# Substitutions in a minibinder against the arginine repressor

The starting design was a 63-residue minibinder for which the model found no reliable placement on its target, the arginine repressor of the Enterobacter cloacae complex. All structures and outcomes here were computed, and none was tested in the laboratory.

Target sequence: MNPQLRPAPDAARTVSEMVVSVEHNSEFILIHTVAGYGRAVARILDYHQLPEILGVVAGSSIVWVAPRVVKRTALVHKQINYFTQNALIFTKNRLH

Starting design: MSRFPFPRGIELPESPSEIDAEWLADFRAFVEAVEANGDAKEGARMLREMLEELEAIYRRMQQ

Co-folded model of the target and the binder:
Amino acid sequence: MNPQLRPAPDAARTVSEMVVSVEHNSEFILIHTVAGYGRAVARILDYHQLPEILGVVAGSSIVWVAPRVVKRTALVHKQINYFTQNALIFTKNRLH
Amino acid sequence: MSRFPFPRGIELPESPSEIDAEWLADFRAFVEAVEANGDAKEGARMLREMLEELEAIYRRMQQ
Repeated sequence: MNPQLRPAPDAARTVSEMVVSVEHNSEFILIHTVAGYGRAVARILDYHQLPEILGVVAGSSIVWVAPRVVKRTALVHKQINYFTQNALIFTKNRLH
Repeated sequence: MSRFPFPRGIELPESPSEIDAEWLADFRAFVEAVEANGDAKEGARMLREMLEELEAIYRRMQQ
């Protein structure tokens, strides 16, 4: 077990730490998250404005990603996997 | 500063009080955009069913 005894509440964390799996069925992508993090992951995806994403739907532990073009679902799946390995989560940002 | 270039990230309601006419209109537009892609049959069907359930809840609250 990684000794992460003191993560600061506002410290940056990788999105991959909150992602359980990223799957697709050739029509849409489904991201399973740690409970309570679905909205955060969805908002970060939305901020990055990936052009192949039509939009996202977030629940408490799931993010549903609609590809703009269904034939490109596998491409979007790869983009999301790359994104989750490299993107950071900021739990609260007060910048306006 | 940042803007969403899509109809918006839709966050599912966690209670009936989060369902209002503006939210439903946004979600309906999202579902219709998915349906218009033509090839997203299973995903579109699932979203349509969810939309219809949430609309029914909203109508009951209006009665």

Each round made one or two substitutions in the parent sequence, meaning the best design up to that point.

## Round 1: E11A

E11A left computed binding essentially unchanged. Neither version settled into a dependable pose, so little could be learned about this strand position. The starting design remained the parent.

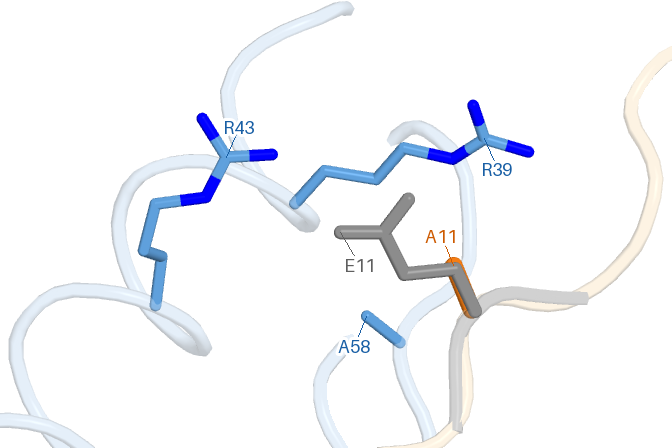
E11A near target R39, R43 and A58, with the old side chain gray, the new one orange and target residues blue. Each close-up shows one of several predicted models, with close polar atoms joined by dashes; a bond that most other predictions lack is treated as absent in the text.

## Round 2: A40M

A40M outperformed the parent in silico and was kept. The binder now had a defined pose, with this loop methionine resting against target E27, W64, A66, P67 and V70. A long, flexible side chain probably reached across this mostly nonpolar patch as alanine could not.

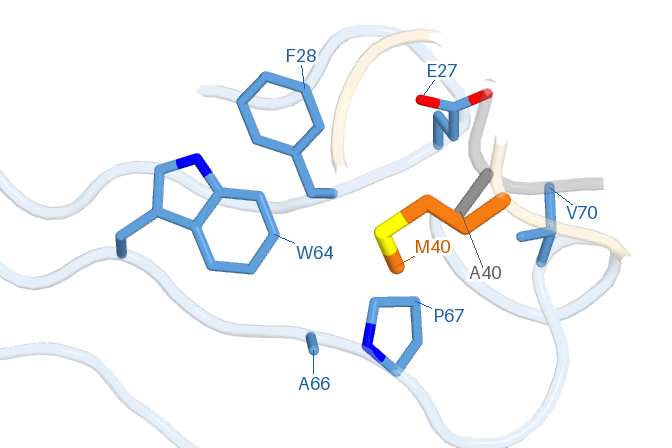
A40M with target E27, F28, W64, A66, P67 and V70.

## Round 3: D39Y and M40V

D39Y with M40V scored below the parent and was dropped. Binder D39 had hydrogen-bonded to the backbone of target V70, next to the patch covered by M40, and the variant had no trustworthy pose. Losing that bond, shortening residue 40, or both could have been responsible.

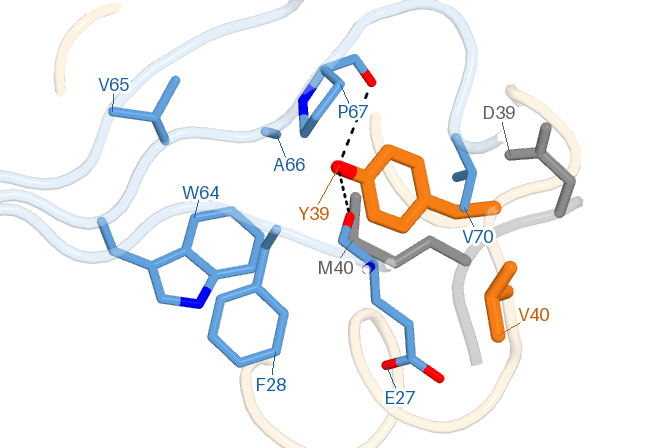
D39Y and M40V with target E27, F28, W64 and V65 through P67, plus V70.

## Round 4: E14Q

With E14Q, computed binding stayed about level, and the parent stood. The loop glutamate had made no lasting contact, whereas glutamine lay against target R39. Binder R8 also gained a hydrogen bond to the backbone of target I53, but these additions brought no clear benefit.

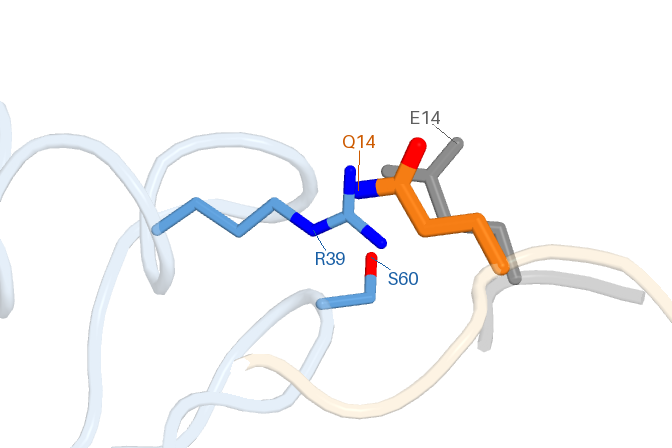
E14Q with target R39 and S60.

## Round 5: L12F

L12F underperformed in silico and was discarded. The loop leucine had nestled against target V57, A58 and G59, with a main-chain hydrogen bond to A58. With phenylalanine the pose became uncertain, suggesting that a rigid ring fitted poorly so close to the target's backbone.

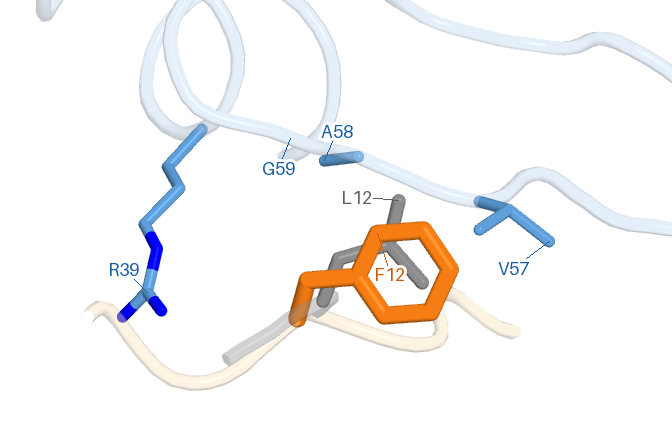
L12F with target R39, V57, A58 and G59.

## Round 6: E14A and M40S

E14A with M40S sent computed binding sharply down and was rejected. The model could no longer place the binder reliably. Binder E14 had lacked a persistent contact, so the likelier cause was small, polar serine abandoning the patch around target W64, although neither substitution was tested alone.

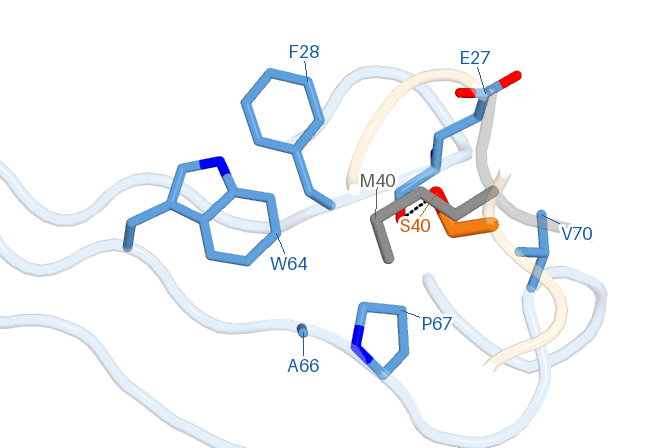
M40S with target E27, F28, W64, A66, P67 and V70.

## Round 7: G9S and E42I

G9S with E42I was superior by the score and became the parent. Serine in the binder's strand grazed target A42 and V56, where glycine had grazed only V56. Residue 42, in the second helix, kept its backbone hydrogen bond to target E27, while binder D39 lost its bond to V70. Removing a negative charge near E27 may have helped, but the two effects were not separated.

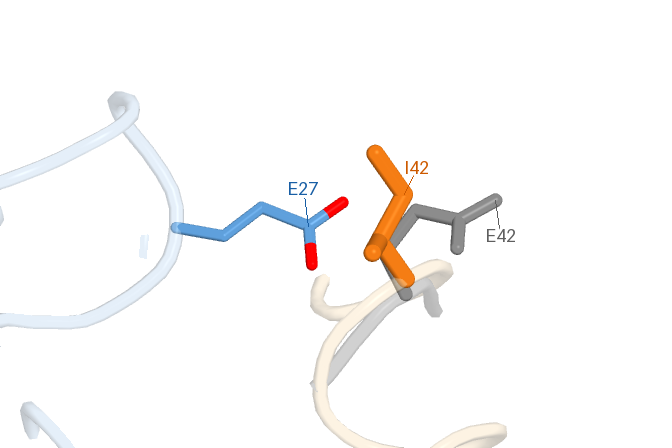
E42I with target E27.

## Round 8: F30H and N37E

F30H with N37E scored far below the parent and was dropped. In the binder's first helix, F30 had covered target G55, V56, V57 and W64, and N37 had hydrogen-bonded to the backbone of R68. The variant lost its defined pose. Histidine is more polar than phenylalanine, and glutamate cannot donate a hydrogen bond as an amide can, so either might have hurt.

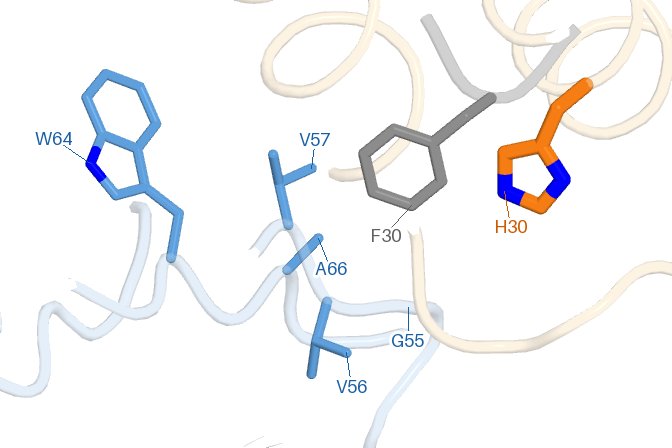
F30H with target G55, V56, V57, W64 and A66.

## Round 9: N37Q

N37Q scored on a par with the parent and was not adopted. Glutamine preserved the hydrogen bond to the backbone of target R68 and added one to that of P67. Either amide seemed adequate in this setting.

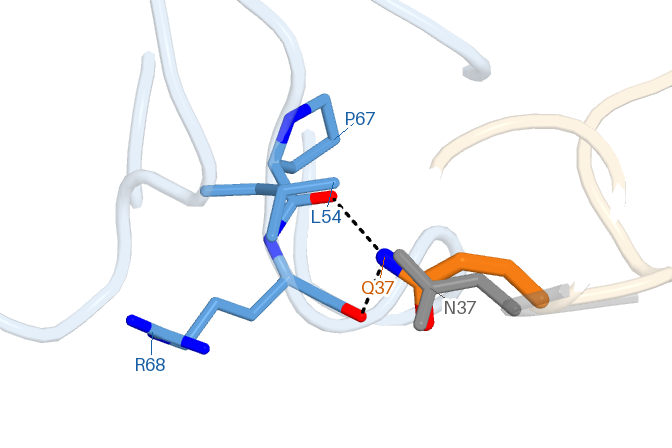
N37Q with target L54, P67 and R68.

## Round 10: V34L

V34L made no real difference to computed binding, so valine stayed. Both side chains, projecting from the first helix, only brushed target L54 and A66. The extra carbon apparently found nothing more to grip.

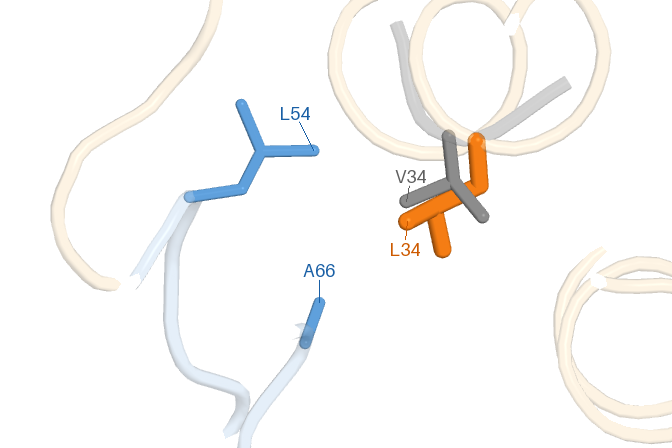
V34L with target L54 and A66.

## Round 11: S9F and D20T

With S9F and D20T, computed binding went up, and both were carried forward. Where serine had skimmed the surface, phenylalanine pressed against A42, R43 and D46 on the target's helix and V56 on its strand. Binder loop residue 20 made no stable contact in either form. The ring was thus the more plausible source of the gain, though it was not tested alone.

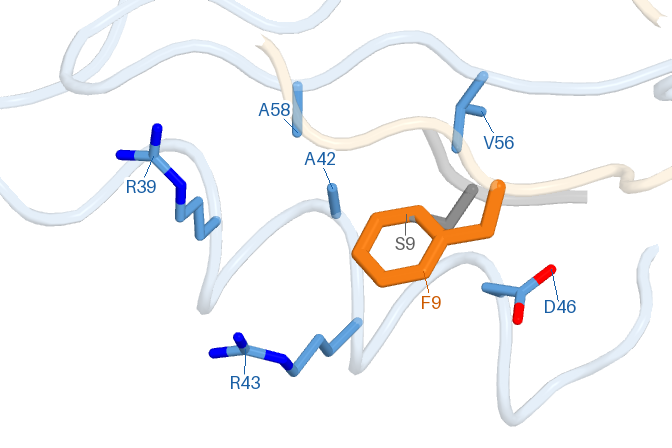
S9F with target R39, A42, R43, D46, V56 and A58.

## Round 12: F4K

F4K outperformed the parent in silico and was retained. Neither residue at this loop position held a contact with the target. Binder F30 picked up packing against target V56, but the contacts did not explain how that arose or why the design improved.

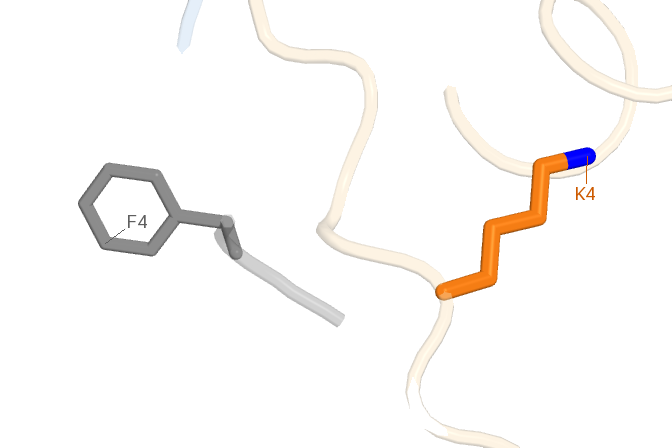
F4K, with the old binder laid onto the new pose and no target residue close enough to draw.

## Round 13: D39S and G43A

D39S with G43A was inferior by the score and was set aside. Serine still touched target V70. Alanine, in the second helix, kept the backbone hydrogen bond to target E27 and added contacts with F28 and W64, but binder M40 lost E27 and W64. The new methyl group may have displaced the methionine, or the aspartate may have been missed.

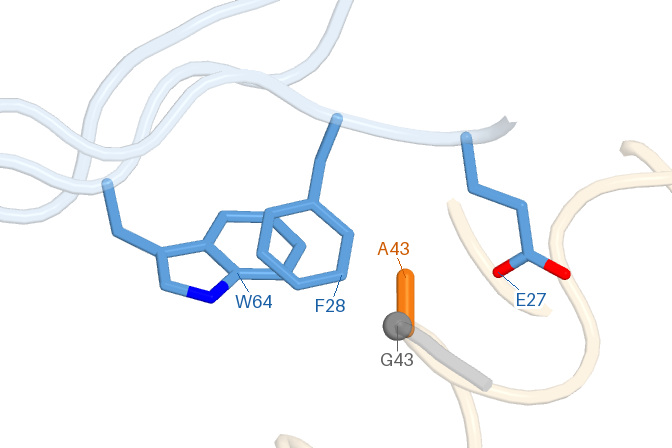
G43A with target E27, F28 and W64.

## Round 14: E14R and M40Y

E14R with M40Y scored above the parent and replaced it. Tyrosine gave up methionine's contacts with target F28 and W64, kept E27, A66, P67 and V70, and hydrogen-bonded to the backbone of P67. Arginine lay against target R39, which glutamate had only grazed, bringing like charges together. Binder I42 lost its packing on target E27. Tyrosine's blend of bulk and hydrogen bonding was a plausible reason for the gain, but credit could not be assigned.

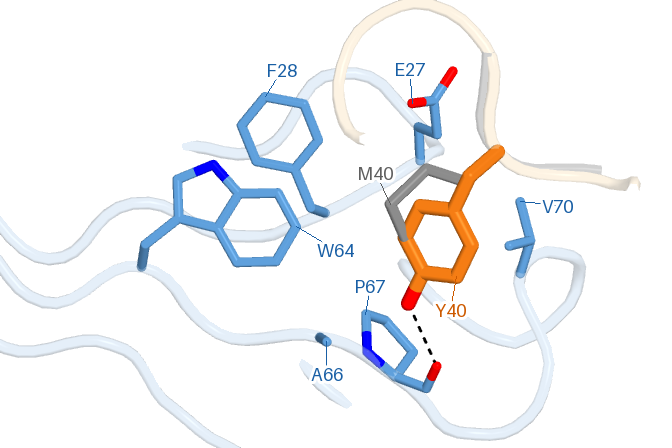
M40Y with target E27, F28, W64, A66, P67 and V70.

## Round 15: D39I

D39I drove computed binding steeply down and was rejected. Isoleucine touched target V70 just as aspartate had, yet binder R8, elsewhere in the interface, lost its salt bridge to target D46. Aspartate may have supported the loop's shape and hence the overall pose, which would also fit the setbacks of variants carrying tyrosine or serine here.

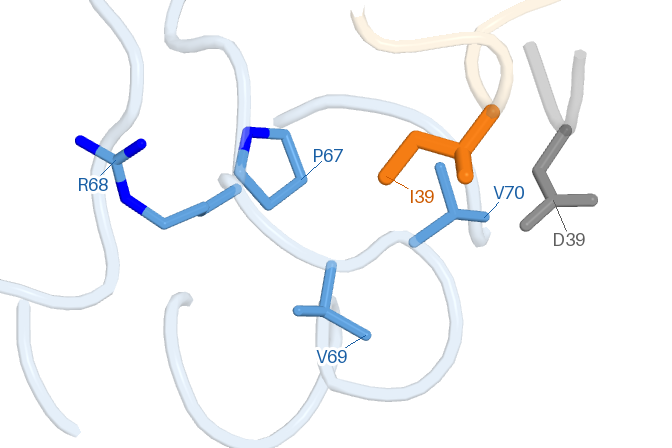
D39I with target P67, R68, V69 and V70.

## Round 16: R8Y and N37Q

R8Y with N37Q underperformed by a wide margin in silico and was discarded. Tyrosine kept the main-chain bond to target V56 and added packing and a main-chain bond with L54, but forfeited the salt bridge to D46. Binder F6 shifted from target L54 to L45 and D46, and binder F30 lost V56. Glutamine, harmless in round 9, now merely brushed L54 and R68. Losing the arginine was the likelier cause, though the parent had changed since that round.

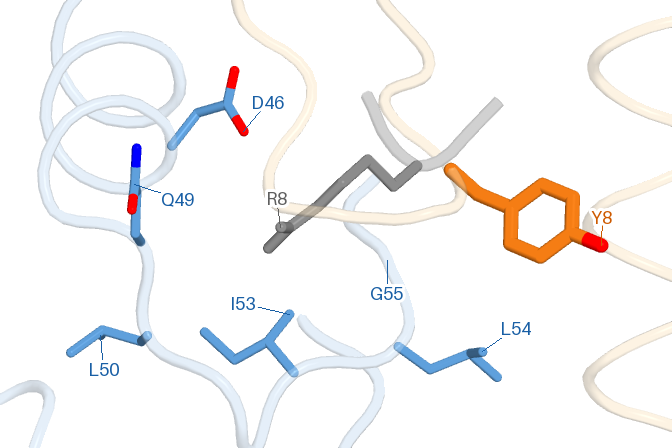
R8Y with target D46, Q49, L50, I53, L54 and G55.

## The final design

The best design came from round 14 and differed from the start by F4K, G9F, E14R, D20T, A40Y and E42I. It scored far above the starting design, and its interface was predicted with confidence.

Final sequence: MSRKPFPRFIELPRSPSEITAEWLADFRAFVEAVEANGDYKIGARMLREMLEELEAIYRRMQQ

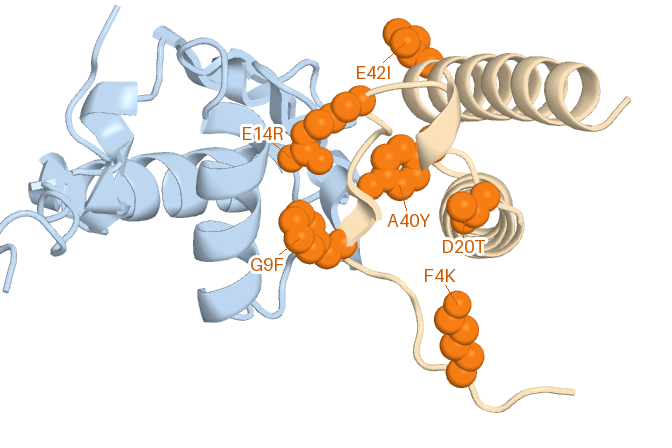
The final complex, with the target pale blue, the binder pale orange and side chains that differ from the start as orange spheres.

## What this target wants from a binder

The predictions favored a binder strand running along the target's strand, with R8, I10 and L12 making main-chain hydrogen bonds to target V56 and A58. Around that pairing, the best design had arginine at 8 opposite target D46, phenylalanine at 9 between the target's helix and strand, and leucine at 12. Binder E11 formed salt bridges with target R39 and R43, although it was never varied in a defined pose.

Nearby, binder F30 covered target G55 to V57, and an amide at 37 reached the backbone of R68. The predictions also favored aspartate at 39 and a large side chain, methionine or tyrosine, at 40 against target A66, P67 and V70. The binder's backbone at 41 to 43 bonded to target E27, while binder M46 and L47 met target F28 and W64, respectively.

The substitutions most directly disfavored were phenylalanine at 12 and isoleucine at 39. Paired substitutions also argued, less firmly, against small residues at 40, histidine at 30, glutamate at 37, alanine at 43 and giving up arginine at 8. Added contacts did not reliably raise computed binding, particularly when existing ones were lost.